The target was the putative catalytic core domain-containing protein of the NTP pyrophosphohydrolase MazG, from Nostocaceae.

Target sequence: MTPVVKPSSWLEKGIQLKKVNNINLFKITDELSDRMQELVDKKTADSQTPEEEAELEAIGELVIIVTYINGMIANEARESNEPGNRDMGIDRN

Starting antibody Fv, numbered sequentially along each chain: VH: EVTLKESGPALVKPTQTLTLTCTFSGFSLSTSGISVGWIRQPPGKALEWLANIFSSDAKFYNPSLKNRLTISKDTSKNQVVLTMTNMDPVDTATYYCARIYKFYFDVWGQGTMVTVSS VL: DIQMTQSPSSLSASVGDRVTITCLASEDIDNALAWYQQKPGKAPKLLIYAAFLTESGVPSRFSGSGSGTDYTLTISSLQPEDFATYYCQQLGLGGVTFGGGTKVEIK

Predicted starting complex, target first:
Amino acid sequence: MTPVVKPSSWLEKGIQLKKVNNINLFKITDELSDRMQELVDKKTADSQTPEEEAELEAIGELVIIVTYINGMIANEARESNEPGNRDMGIDRN
Amino acid sequence: EVTLKESGPALVKPTQTLTLTCTFSGFSLSTSGISVGWIRQPPGKALEWLANIFSSDAKFYNPSLKNRLTISKDTSKNQVVLTMTNMDPVDTATYYCARIYKFYFDVWGQGTMVTVSS
Amino acid sequence: DIQMTQSPSSLSASVGDRVTITCLASEDIDNALAWYQQKPGKAPKLLIYAAFLTESGVPSRFSGSGSGTDYTLTISSLQPEDFATYYCQQLGLGGVTFGGGTKVEIK
Repeated sequence: MTPVVKPSSWLEKGIQLKKVNNINLFKITDELSDRMQELVDKKTADSQTPEEEAELEAIGELVIIVTYINGMIANEARESNEPGNRDMGIDRN
Repeated sequence: EVTLKESGPALVKPTQTLTLTCTFSGFSLSTSGISVGWIRQPPGKALEWLANIFSSDAKFYNPSLKNRLTISKDTSKNQVVLTMTNMDPVDTATYYCARIYKFYFDVWGQGTMVTVSS
Repeated sequence: DIQMTQSPSSLSASVGDRVTITCLASEDIDNALAWYQQKPGKAPKLLIYAAFLTESGVPSRFSGSGSGTDYTLTISSLQPEDFATYYCQQLGLGGVTFGGGTKVEIK
């Protein structure tokens, strides 16, 4: 049996830390983005294997997790720097 | 089967507080990763997000309306309540509640029309 | 707060046409985007989530694509039941934002 691809299978290659508006956020990599598009193209062509279908689901779950975490980071920064005092370009030390 | 239904007044006078109740079935807010949100749509206009509440009691509000909105839940009654203060005629809209699963609105209620006028 | 610019605001098309609708985000949203269909007098219906995943029961003619700030909904062969208004929605740093909508009409 082929190992099941989980959201965690893509952590090392698929997720990077980037500074956006002076806040560190988790962003998907070009490698993951390209793989997502490849799997979608196969789905559209009705040529996905069951393993590839599971991988696309796992990548989707990872995107959802990253979105949630980034939302929490942004909300915390906004609440800590009210109002409009969120650091838009100048970083601390 | 998952369903949600909005209830509340069809008519509200300017400056009054609107209270809307979302009653749902087929899921529980005790389940991690499931939540309920509110969205409105003025006649002929685009959708506007209002607020979300998660099973953890985490709450997220539209920043432009934050000072007017309060969201709460009663898990035992399968209900979520939205309160919006200081209503104005521009708040006339259809108000939807919707389930959030995987952080997107996957099931919507039918909506309830709320008119704000004297 | 993230702005979503949806285009076109309306289009006319014939049954069988390929239709493309675009959403541009003011910031990179990393595929945190959904597409909804809304028919007059009805609640919206989720079509696509995570930019490219099709919701259960959605016909295969609907597909999502894009990355970064540029996202596209494609209807490969328009059907009579597809005449509706379509909205994109992001979930990101500024909370939830919907695009302005694209009305798809019969030509």

All structures and outcomes here were computed, so "better" and "worse" describe predictions and not measured affinities.

H:F54V/L:F52D was predicted to bind worse than the starting design (H: and L: mark the antibody's heavy and light chains; target residues have no prefix). Aromatic rings were removed from CDR-H2 and CDR-L2, but neither design could be placed reliably on the target, so contacts offered no explanation. The start remained the reference, meaning the best design so far.

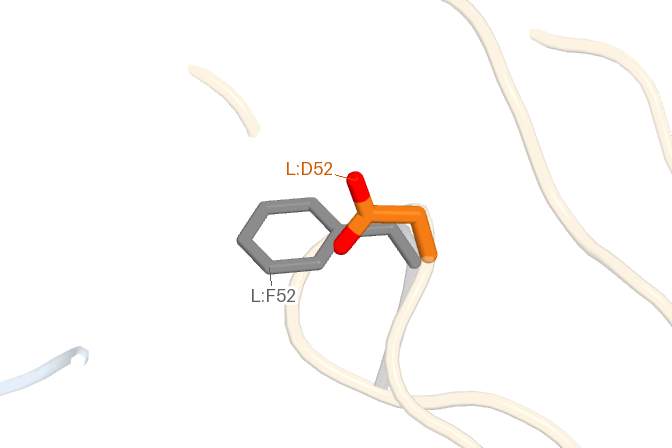
L:F52D, with the old binder laid onto the new pose, the old side chain gray and the new one orange; target residues, blue in close-ups, are too distant to appear. The close-ups each come from a single predicted structure, whose polar contacts are dashed; the text counts only contacts that most of the models share.

L:A50Y/L:L93E was also a poorer predicted binder. It added bulk to CDR-L2 and a negative charge to CDR-L3, again without a pose dependable enough to interpret.

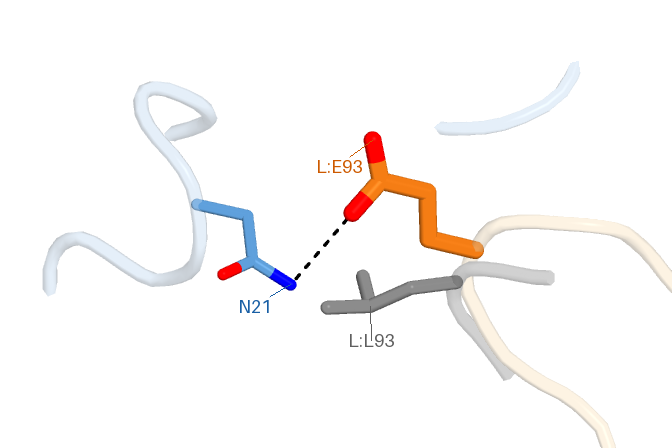
L:L93E near target N21, with the old binder laid onto the new pose.

L:N31F was predicted to bind far better and became the reference. The antibody now took a defined pose, with the new CDR-L1 ring against I28, S33, M36 and V63. This mostly nonpolar patch probably suited phenylalanine because burying a hydrophobic ring is favorable, whereas a buried asparagine needs hydrogen-bond partners.

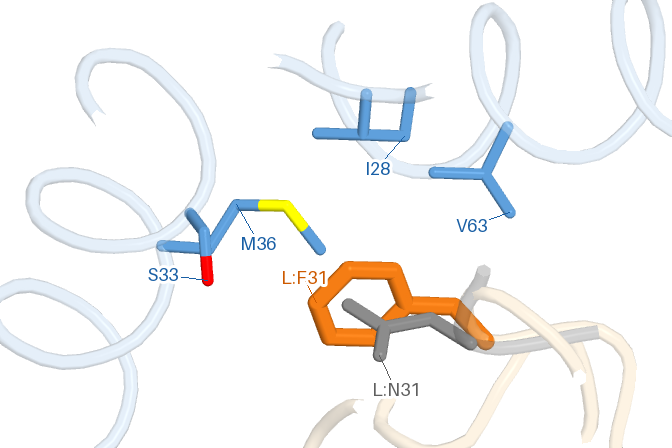
L:N31F with target I28, S33, M36 and V63.

H:A58D/L:F31L was predicted to bind about as well and was not kept. H:D58 lost the alanine's contact with R92, and L:L31 reached only V63 of the ring's former partners. The pose shifted and L:L53 picked up M36, perhaps compensating for the smaller side chain.

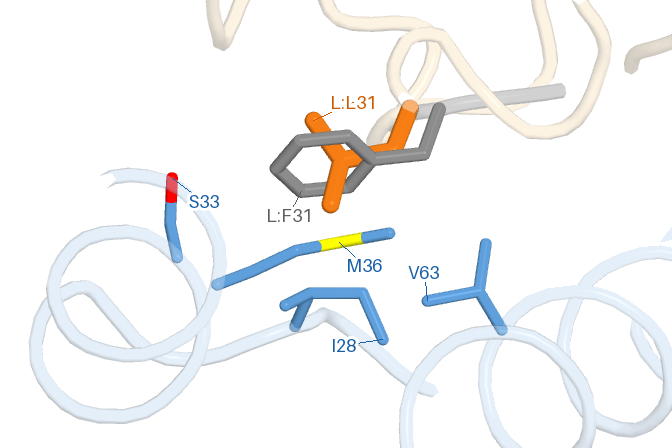
L:F31L with target I28, S33, M36 and V63.

H:K102I/L:L93M left predicted binding about level, and the reference stood. In CDR-H3, isoleucine gave up the lysine's salt bridge to E61, kept I64 and added Y68. L:M93 exchanged L25 for I23 while retaining A74 and a backbone hydrogen bond to R78, and the shifted pose brought H:F103 onto G71. New packing may have offset the lost charge pair.

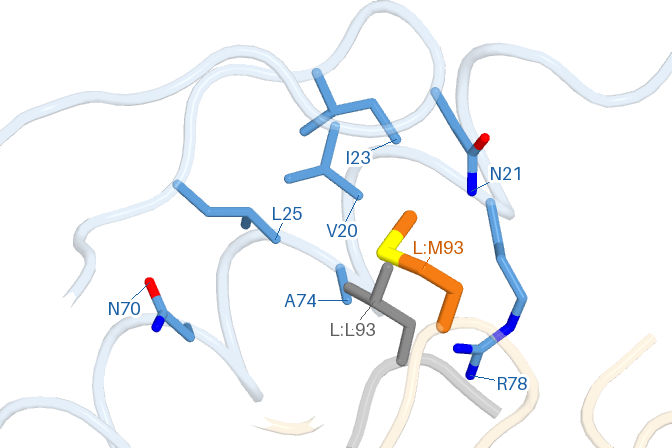
L:L93M with target residues including I23, L25, A74 and R78.

H:F103V/L:G94F was a better predicted binder, and both mutations were carried forward. H:V103 lay against Y68 as the phenylalanine had, while L:F94, like the glycine before it, only grazed R78. The pose moved, but these contacts did not explain the gain or show which mutation supplied it.

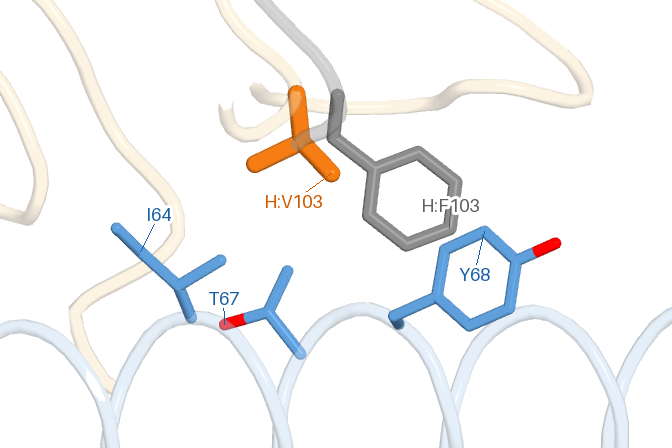
H:F103V with target I64, T67 and Y68.

L:D28Y/L:T54V was predicted to bind worse than this new reference. The tyrosine rested against K18 and K27 but could not replace the aspartate's salt bridge to K27, and in the altered pose L:D30 lost its bridge to that lysine too. L:V54 dropped a faint contact with K43. The lost charge pairing seemed the likelier cost, though the mutations were not tested separately.

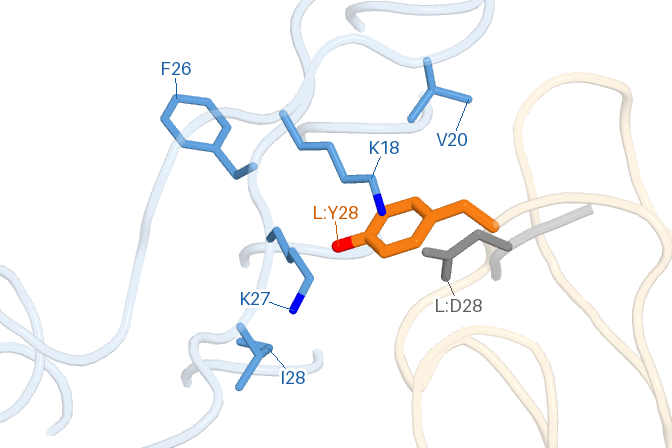
L:D28Y with target K18, V20, F26, K27 and I28.

H:F60Y/L:L93W made little difference to predicted binding and was set aside. With a shift in pose, H:Y60 in CDR-H2 settled against N75, which the phenylalanine had only brushed. L:W93 skimmed G71 and N75, where the reference's leucine had no stable contact, so its large ring apparently found little surface to bury.

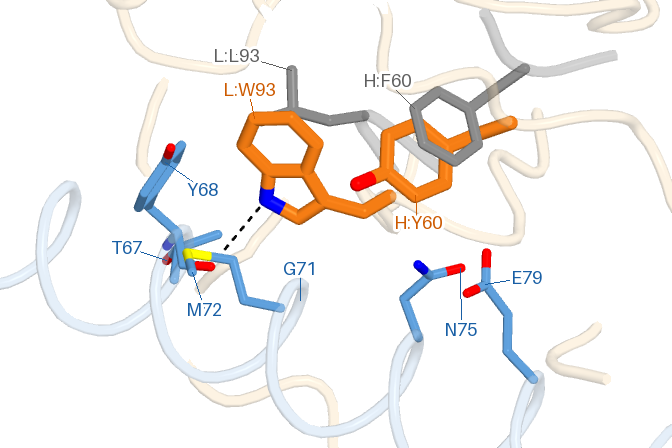
L:L93W and H:F60Y with target residues including Y68, G71, M72 and N75.

L:F31L/L:L53V was a comparable predicted binder, leaving the reference in place. L:L31 kept I28 and traded S33 for V63, again suggesting that leucine could serve on this patch. L:V53 held L56 but lost G60, and the pose changed enough to break the salt bridge from H:K102 to E61, without an evident net cost.

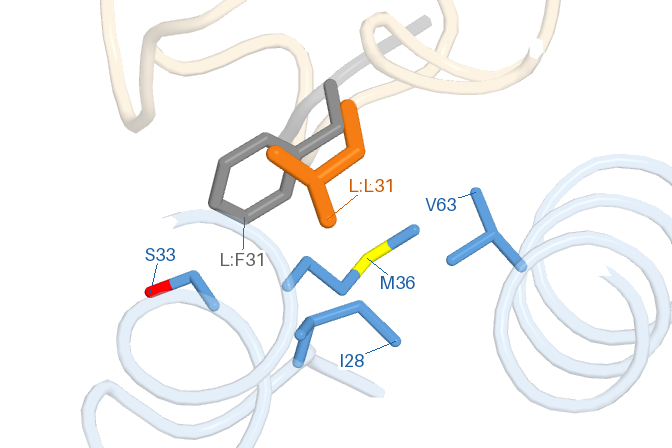
L:F31L with target I28, S33, M36 and V63.

H:Y61S/L:L53M was predicted to bind better and took over as the reference. H:S61 made a marginal contact with I90, where the tyrosine had no steady partner. In CDR-L2, L:M53 kept the leucine's contacts with L56 and G60 and added E57. A longer, flexible side chain plausibly followed this helix more closely, although the serine may also have contributed.

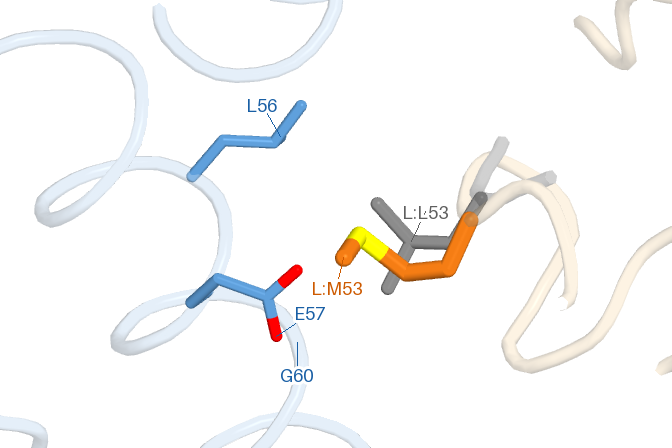
L:L53M with target L56, E57 and G60.

L:D30N/L:F31N was a poorer predicted binder. L:N30 still lay against K27 and I28 and hydrogen-bonded to the I28 backbone, adding a bond to the F26 backbone, but its neutral amide lost the K27 salt bridge. L:N31 kept I28 and lost S33. Either the missing charge or the return of a polar group to the nonpolar patch could have been responsible.

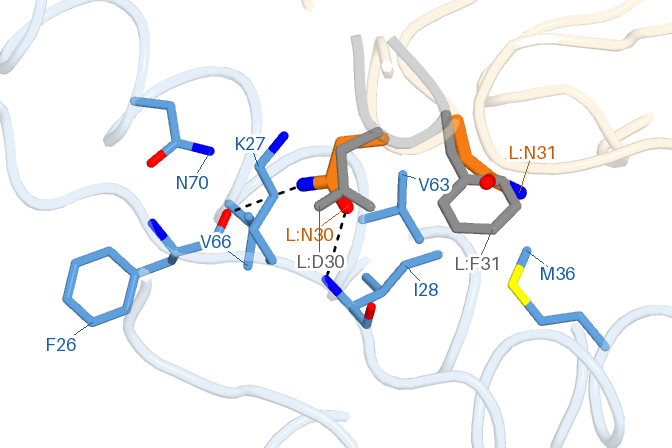
L:D30N/L:F31N with target residues including F26, K27, I28, M36 and V63.

L:D30W/L:A32Y was predicted to bind far worse. The tryptophan spread over K18, V20, L25, F26 and K27, giving up both the K27 salt bridge and the hydrogen bond to the I28 backbone. L:Y32 kept the alanine's T67 contact and added hydrogen bonds to N70 and the F26 backbone, but the pose moved and L:M53 left E57. The bulky rings probably displaced a well-fitted loop, at a cost their new contacts could not repay.

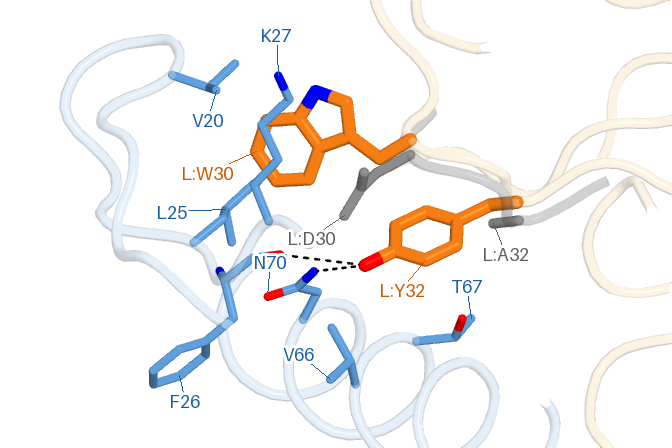
L:D30W/L:A32Y with target residues including V20, L25, F26, K27, T67 and N70.

H:K102R/L:D28R was a far poorer predicted binder as well. H:R102 stayed on I64 but lost the E61 salt bridge despite keeping its charge. L:R28 abandoned K27 for a salt bridge with the target's D30 and a hydrogen bond to S33. As the pose shifted, L:D30 stopped packing against K27 and L:F31 traded I28 for V63, while L:F52 gained L56 and G60. Reversing the charge beside K27 may have pushed CDR-L1 out of position.

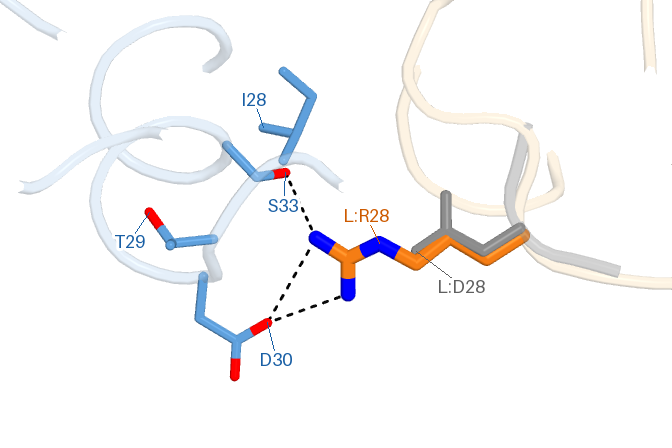
L:D28R with target I28, T29, D30 and S33, the old binder laid onto the new pose.

L:L93G was predicted to bind much like the reference and was not adopted. The leucine had rested on Y68 in this reference, whereas glycine only brushed G71 and A74; elsewhere, H:P63 gained R78. This side chain therefore appeared dispensable.

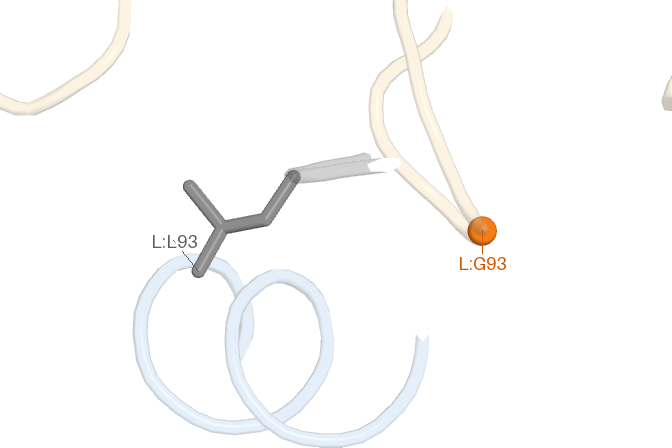
L:L93G, with the old binder laid onto the new pose and no target residue near enough to draw.

L:M53W was predicted to bind far worse. Tryptophan retained L56 and G60 but exchanged E57 for M36. The pose changed, taking L:A50 off V63 and bringing L:L93 onto V20 and L25. Since valine, leucine and methionine had all been accommodated here, the rigid indole was probably too large to sit against the helix.

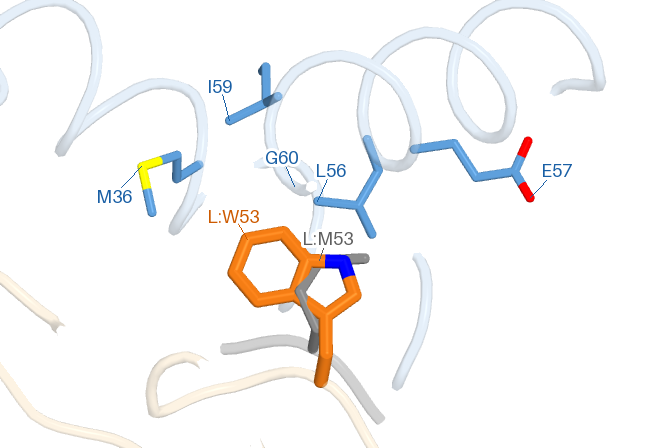
L:M53W with target M36, L56, E57, I59 and G60.

L:G92F was a better predicted binder and became the reference. Where glycine had made no lasting contact, the ring met L25 on a target strand. Its neighbors engaged too, L:L93 with L25 and N70 and L:F94 with Y68, although L:A32 lost T67. The gain likely came from covering a hydrophobic side chain and seating CDR-L3 more closely.

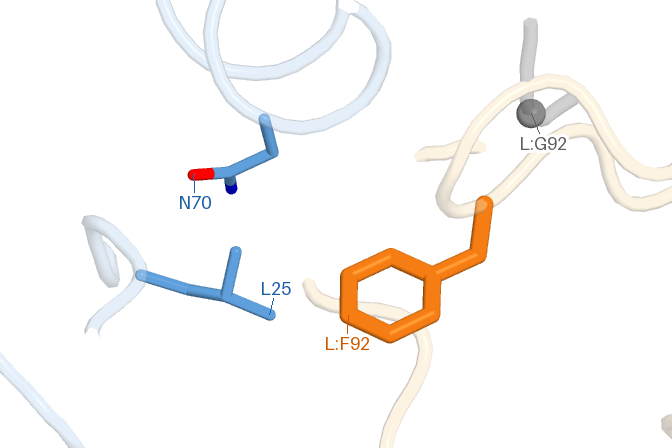
L:G92F with target L25 and N70.

L:D30N/L:F31L left predicted binding essentially unchanged and was not retained. L:N30 again lost the K27 salt bridge while hydrogen-bonding to the backbones of F26 and I28. L:L31 kept I28 and exchanged S33 and M36 for V63. Although the references differed, the contrast with L:D30N/L:F31N suggested that the earlier loss came mainly from the polar L:N31.

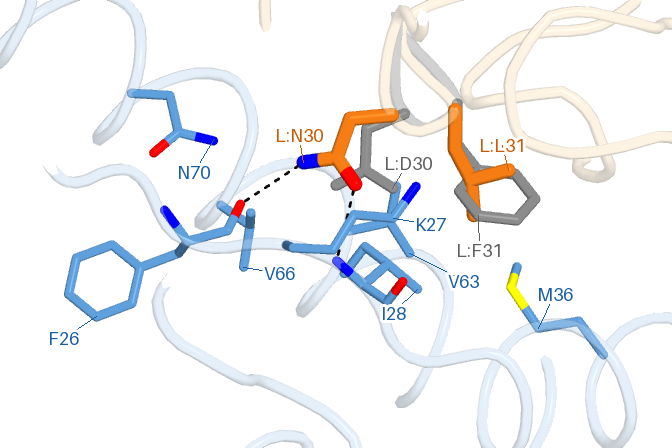
L:D30N/L:F31L with target residues including F26, K27, I28, M36 and V63.

L:M53L/L:F94G was predicted to bind worse. L:L53 held only G60, losing L56 and E57, and L:A50 came off V63. Removing the L:F94 ring replaced packing against Y68, G71 and M72 with glancing contacts at G71 and N93. Both reversions reduced coverage of the target's helices, so neither could be assigned the whole loss.

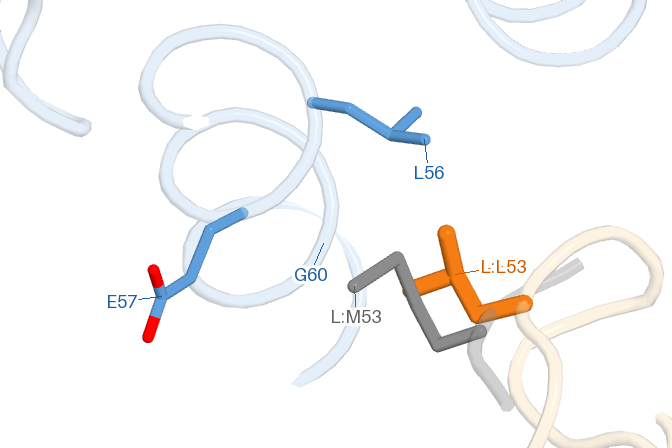
L:M53L with target L56, E57 and G60.

The best design overall carried H:Y61S/H:F103V/L:N31F/L:L53M/L:G92F/L:G94F. It had a confidently modelled interface and was predicted to bind far better than the start.

Final sequence: VH: EVTLKESGPALVKPTQTLTLTCTFSGFSLSTSGISVGWIRQPPGKALEWLANIFSSDAKFSNPSLKNRLTISKDTSKNQVVLTMTNMDPVDTATYYCARIYKVYFDVWGQGTMVTVSS VL: DIQMTQSPSSLSASVGDRVTITCLASEDIDFALAWYQQKPGKAPKLLIYAAFMTESGVPSRFSGSGSGTDYTLTISSLQPEDFATYYCQQLFLFGVTFGGGTKVEIK

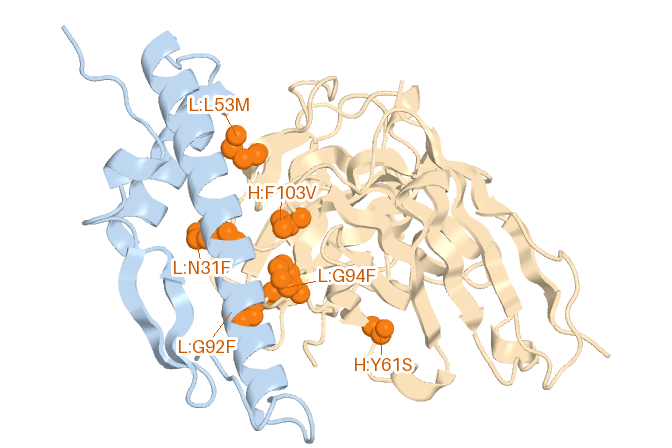
The whole final complex, with the target pale blue, the binder pale orange and side chains that differ from the start as orange spheres.

The predictions favored a largely hydrophobic interface carried by the light chain. The clearest preference was for a nonpolar side chain at L:31, phenylalanine or leucine, on the patch around I28. Beside it, aspartate at L:28 paired with K18 and K27, while L:30 suited a compact residue, aspartate or asparagine, able to hydrogen-bond to the target backbone. The favored designs had flexible methionine at L:53 along L56, E57 and G60, and the best combined phenylalanine at L:92 on L25 with phenylalanine at L:94 on Y68, G71 and M72. The heavy chain added H:V103 on Y68 and H:K102 on I64 and E61, although that salt bridge appeared replaceable, and L:93 tolerated side chains from glycine to tryptophan. The predictions argued against asparagine at L:31 and tryptophan at L:53 and, from paired mutations only, against removing or reversing the charge at L:28 or crowding L:30 and L:32 with large aromatic rings.